# A minibinder against a molybdenum ABC transporter ATP-binding protein

The target is the ATP-binding protein of a molybdenum ABC transporter from Hyphomicrobiales, or possibly one domain of it. The site combines its N-terminal stretch with nearby helices, strands and loops, mixing hydrophobic side chains with acidic ones.

Target sequence: MAIDIPVLAAIRAAGKTPVDATLAEAAAVLRSWGVNVRGIVQEEVDGVDGAKPTTQLRDVSDGSLMQISQDLGPNARGCRLDPGALAEATRRLETIVEGGADLLILNRFGRSESEGTGLRPIIENAILSGIPVLIAVRDEYIPAWDMFHEGMATWLPAETNAVLDWYRTTVAKPYTEAPAA

Starting binder, 74 residues: SYKDTLEYKILLKIKKFFDENPDKDKVIEELGKGAGMTKKQKEKLAKKLKKPPEELAKDPEFREFLKAIVKSRN

Predicted structure:
Amino acid sequence: MAIDIPVLAAIRAAGKTPVDATLAEAAAVLRSWGVNVRGIVQEEVDGVDGAKPTTQLRDVSDGSLMQISQDLGPNARGCRLDPGALAEATRRLETIVEGGADLLILNRFGRSESEGTGLRPIIENAILSGIPVLIAVRDEYIPAWDMFHEGMATWLPAETNAVLDWYRTTVAKPYTEAPAA
Amino acid sequence: SYKDTLEYKILLKIKKFFDENPDKDKVIEELGKGAGMTKKQKEKLAKKLKKPPEELAKDPEFREFLKAIVKSRN
Repeated sequence: MAIDIPVLAAIRAAGKTPVDATLAEAAAVLRSWGVNVRGIVQEEVDGVDGAKPTTQLRDVSDGSLMQISQDLGPNARGCRLDPGALAEATRRLETIVEGGADLLILNRFGRSESEGTGLRPIIENAILSGIPVLIAVRDEYIPAWDMFHEGMATWLPAETNAVLDWYRTTVAKPYTEAPAA
Repeated sequence: SYKDTLEYKILLKIKKFFDENPDKDKVIEELGKGAGMTKKQKEKLAKKLKKPPEELAKDPEFREFLKAIVKSRN
């Protein structure tokens, strides 16, 4: 008998830690091992013709990109996130969760998630459907993250090898075959 | 509301698995073994899991069992 106990882990996006690169590298290595890793990572893309850098989400499975910030030009002020693009990314993640995965990587737990929206329903649906989740959390949202999971999640070092070790020792093992505590 | 928390949703998932599984003793043994529970703790878990989820959400000892089960998985 295999009991499906939720698996949820986070890495800290503290200071200059390159958590986006860590998530991307870990996803690539796990996929090279034959693991069905799905999800999104964040990256900055240089602007064209003097435009400010923009933010994109990269699908870790096929490398496709979704622009999620608006290109408002070099002199623009104010909010840069494109609500329509964010809704599209969320819809894509809902489809991914419905299709299943060995691991879902999500780029950020932030303001929207602390308020109960954004990726928060995706996280919940994934782990309750038996899909392990790994997400990055910035320092300013750690209190909201702690309130969200209330002891149901664990922290990992923000290092590729720590993620890979966690996958092998925890995610890949069924609950009933875990070593004695 | 406590019903909107991740903890409560996980509680519902585990209780549903227990309720729908005909071999209750085996479910308790596996949950307790993974979490390192004593025989007495497993007996308490079994009695508690027969209760409605609203009661379980307000039971501090059950909430500690639930956290131990999830922690041992992670």

All structures and binding outcomes here come from computation, and none has been measured.

## Binder helices 1, 2 and 5

The first mutant combines E7T in helix 1 with E30T in helix 2. I'd call the pair a predicted winner for binding the target. The binder's E7 sits near the like charge of target E150, whereas T7 hydrogen-bonds to E150 and touches M152. Binder E30 only grazes target I3 and T176, while T30 settles against T176. Relief of charge repulsion is a plausible reason, though neither swap is tested alone. Both are carried forward.

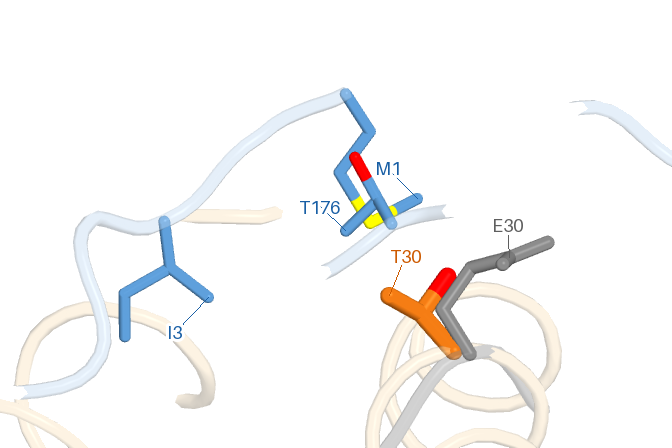
E30T near target M1, I3 and T176, with the old side chain gray, the new one orange and target residues blue. Only one of the repeated predictions is pictured each time, with dashes for its possible hydrogen bonds; the discussion ignores those that don't recur across predictions.

I69E, in helix 5, vs. the running best: predicted to be much weaker. Both side chains lie against target I5, but glutamate brings a charge to a hydrophobic contact, which is probably costly. Binder V27 also loses target M1. I69 stays.

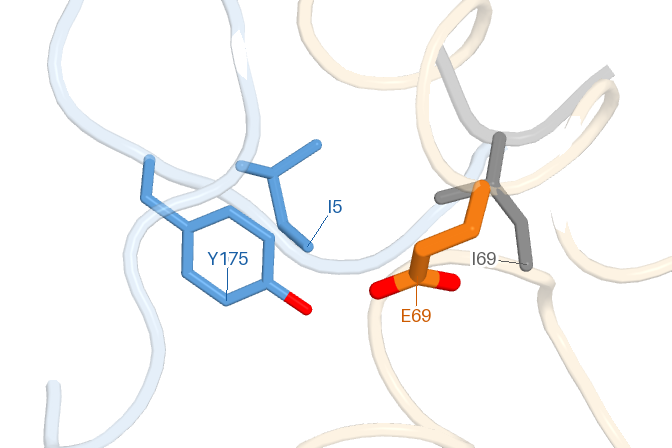
I69E with target I5 and Y175.

Assessed T7L; the binder is expected to perform about like the running best. Leucine gives up the hydrogen bond to target E150 and rests against E150 and M152. Added nonpolar contact may offset the lost bond. T7 stays.

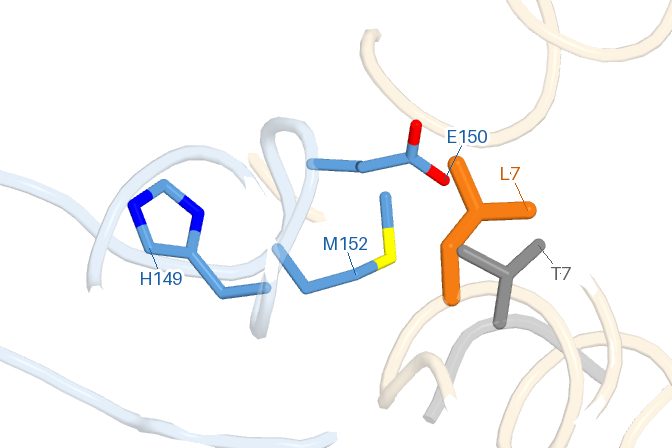
T7L with target H149, E150 and M152.

## The binder's C-terminal end and position 7

Predicted affinity for the target after R73I with N74Q: sharply reduced. Binder R73, in helix 5, lies along target I5, V7 and Y175 and hydrogen-bonds to the backbone of T170, V171 and K173. Isoleucine keeps only I5 and Y175, since its side chain cannot donate hydrogen bonds. At the binder's terminal position, Q74 trades bonds to target L8 and T170 for the backbone of M152 and T154. The blame cannot be divided, and both swaps are dropped.

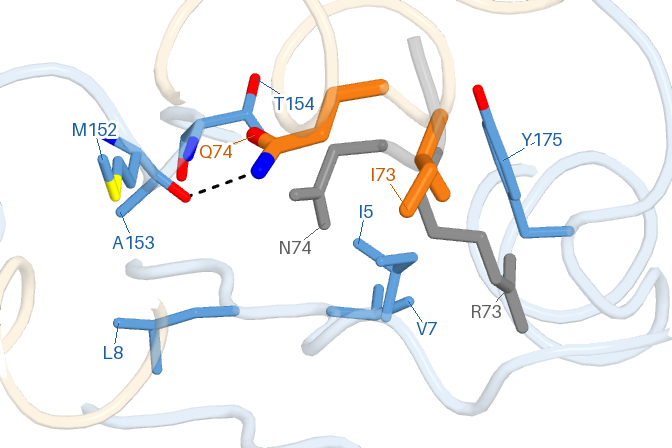
R73I and N74Q with target I5, V7, L8, M152, T154 and Y175.

I'd call N74Y a predicted loser for binding the target. Like asparagine, tyrosine bonds to the backbone of target L8 and touches T154. It adds a bond to the M152 backbone, but loses V7 and the bond to T170. The ring may be too bulky for this spot. N74 stays.

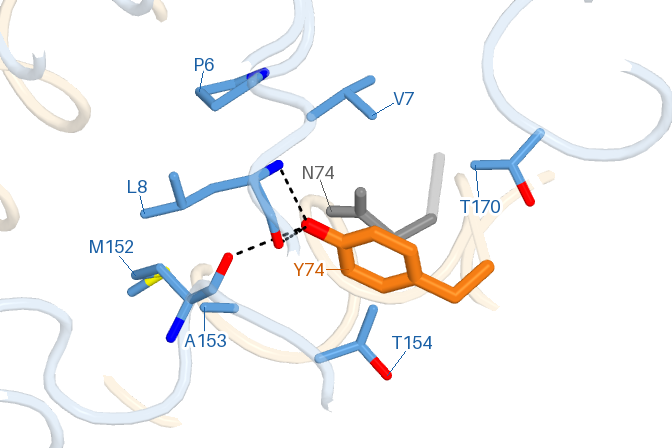
N74Y with target V7, L8, M152, T154 and T170.

T7Y vs. the running best: stronger, by prediction. Tyrosine replaces threonine's hydrogen bond with packing against target E150 and M152. Nearby, binder I10 and K13 pick up target I127 as binder L6 lets go of it. Leucine reaches the same partners as tyrosine without a gain, so the broad ring may cover them better or seat helix 1 differently. Y7 is carried forward.

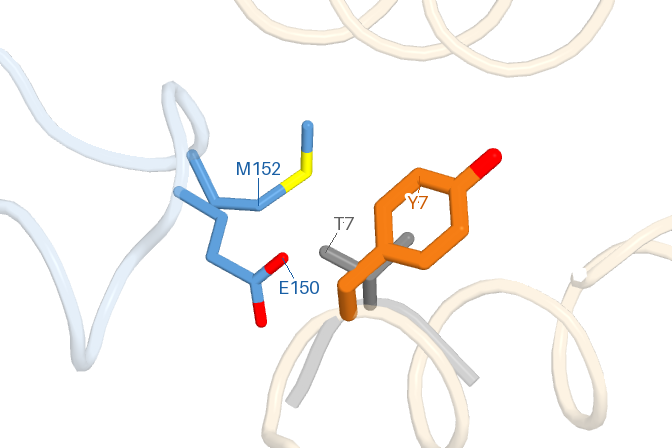
T7Y with target E150 and M152.

## Binder positions 6, 73 and 74

Assessed L6M with R73K; the binder is predicted to underperform the running best by a wide margin. In helix 1, M6 keeps leucine's contacts with target F148 and H149 but loses E124, and binder I10 and K13 slip off target I127. K73 reproduces arginine's contacts, including the backbone hydrogen bonds. These modest changes do not explain so large a drop or show which swap causes it. Neither is kept.

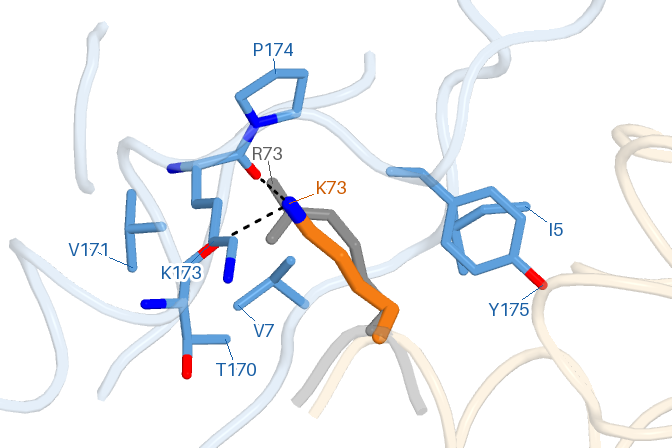
R73K with target I5, V7, T170, K173 and Y175.

Computed affinity for the target after R73E: greatly reduced. Glutamate still touches target I5 and forms a salt bridge with K173, but it loses V7, Y175 and the bonds to the T170 and K173 backbone. This swap isolates position 73. It suggests that the target's backbone carbonyls want a long hydrogen-bond donor, and that a salt bridge is a poor substitute. R73 stays.

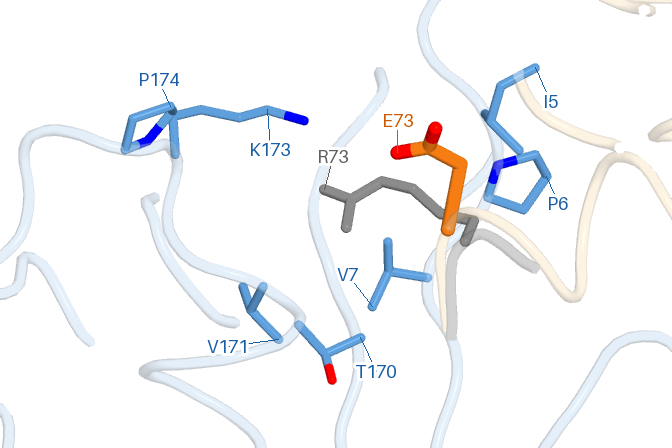
R73E with target I5, V7, T170 and K173.

I'd call N74T roughly neutral for predicted binding. Threonine holds on to target T154 but gives up the hydrogen bonds that asparagine now makes to P6 and T170. Those bonds appear dispensable, at least when the replacement is small and polar. N74 remains.

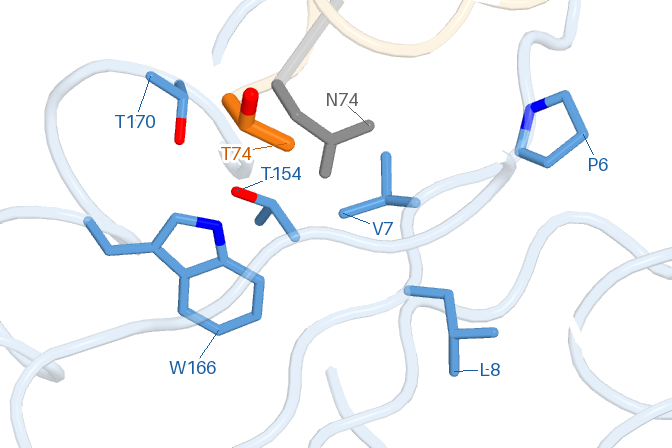
N74T with target P6, T154 and T170.

R73L with N74H vs. the running best: far weaker in the prediction. L73 preserves the packing against target I5, V7 and Y175 but makes none of arginine's hydrogen bonds. H74 leaves target P6 and T170, spreads over V7, L8, A153 and T154, and bonds to the L8 backbone. Lost bonds at 73 and added bulk at 74 could both contribute. The pair is discarded.

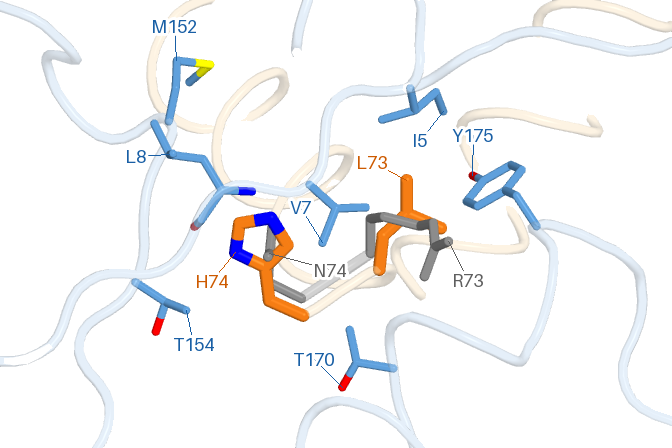
R73L and N74H with target I5, V7, L8, T154, T170 and Y175.

## Along helix 1 and the C-terminal end

Assessed K13Y; the binder is expected to fall far short of the running best. Binder K13 forms a salt bridge with target D4 and hydrogen-bonds to the backbone of I127 and L128. Tyrosine loses these links, though it bonds to the D4 backbone and touches D4, P6, L128, S129 and G130. The salt bridge from binder K9 to target E124 also disappears. Positive charge seems to matter more here than breadth of contact, and K13 stays.

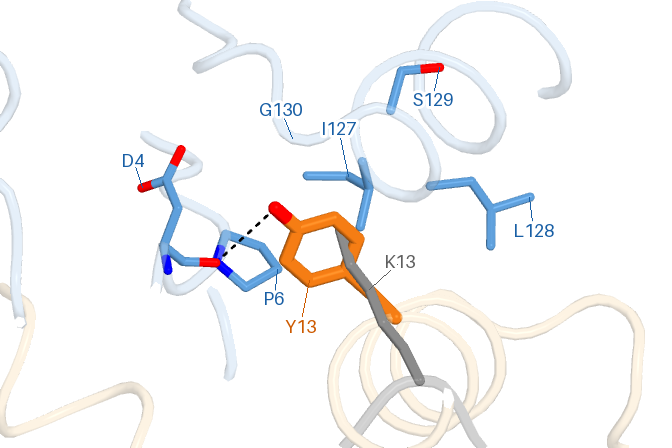
K13Y with target D4, P6, I127, L128, S129 and G130.

Modelled affinity for the target after L6G with Y7Q: strongly reduced. Glycine removes the side chain lying against target E124, F148 and H149, leaving a backbone hydrogen bond to F148, and it may loosen the helix too. Q7 keeps tyrosine's partners, target E150 and M152, and adds a bond to the E150 backbone. Lost leucine packing is a plausible cause, but the swaps are not separated. Both are dropped.

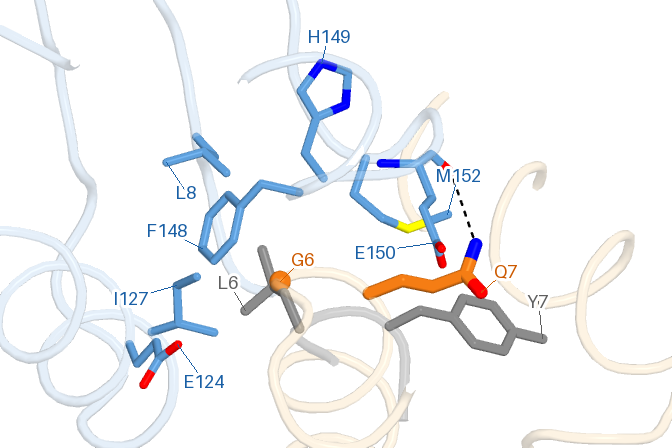
L6G and Y7Q with target E124, F148, H149, E150 and M152.

I'd call K67I with R73L, both in helix 5, a heavy loser for predicted binding. Binder K67 lies against target G151 and M152, which the shorter isoleucine only brushes. L73 retains just target I5, losing V7, Y175 and the backbone bonds. This fits the other results at 73, although K67I may add its own cost. Neither swap is kept.

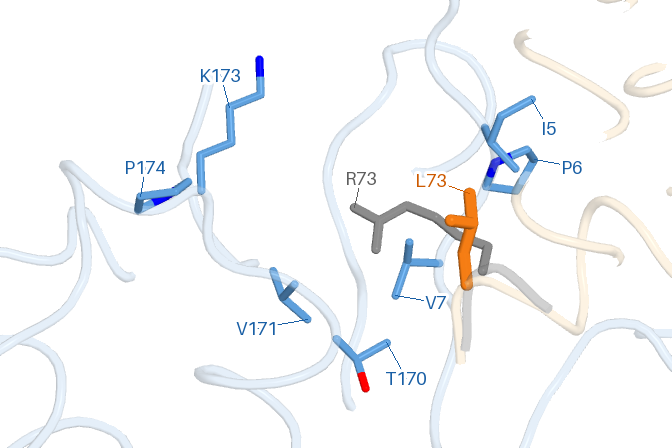
R73L with target I5, V7, T170 and K173.

N74L vs. the running best: predicted weaker. Leucine keeps target T154 and loses the bonds to P6 and T170. Threonine does the same without penalty, so the contacts alone do not explain the drop. Taken with tyrosine, the result suggests that this chain end dislikes larger, more hydrophobic side chains. N74 stays.

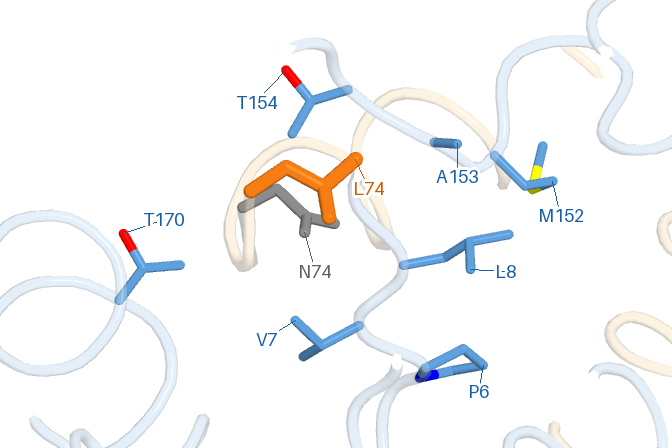
N74L with target P6, T154 and T170.

Assessed F17Q, in helix 1; the binder is predicted to outperform the running best. Phenylalanine leans on target M1 and I3, whereas glutamine moves to D4 and hydrogen-bonds to its backbone. Binder V27 gains target I3, and binder K13 gains target P6. A directed bond may hold the target's N-terminal stretch better than a ring against its probably mobile tip. Q17 is carried forward.

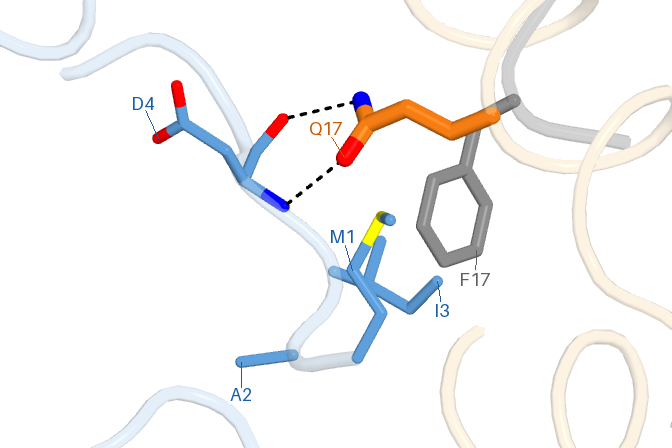
F17Q with target M1, I3 and D4.

## The whole interface

The best design overall differs from the start by E7Y, F17Q and E30T. It is predicted to bind far better than the starting binder, with a confidently modelled interface.

Final sequence: SYKDTLYYKILLKIKKQFDENPDKDKVIETLGKGAGMTKKQKEKLAKKLKKPPEELAKDPEFREFLKAIVKSRN

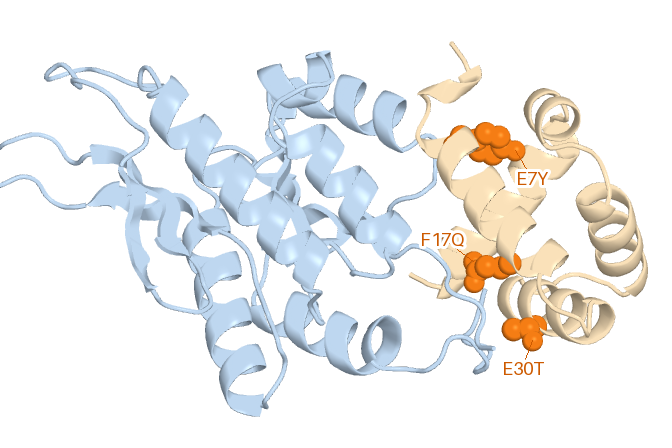
The final complex, with the target pale blue, the binder pale orange and side chains that differ from the start as orange spheres.

The predictions favor a binder that surrounds the target's N-terminal stretch and covers M152. In helix 1, they favor tyrosine at 7 against target M152, lysine at 13 for target D4 and the L128 backbone, and glutamine at 17 for the D4 backbone. Binder L6, against target I127, F148 and H149, looks worth keeping, although it is only changed in pairs. Binder T30, beside target Y175 and T176, likewise has no separate test.

At the other end, the predictions favor a hydrophobic residue at 69 against target I5, and arginine at 73 to lie along target I5, V7 and Y175 while bonding to the backbone around T170. Position 74 suits a small polar residue, asparagine or threonine. They disfavor glutamate at 69 or 73, tyrosine at 13, and leucine or tyrosine at 74. An acid at 7, next to target E150, is probably best avoided too.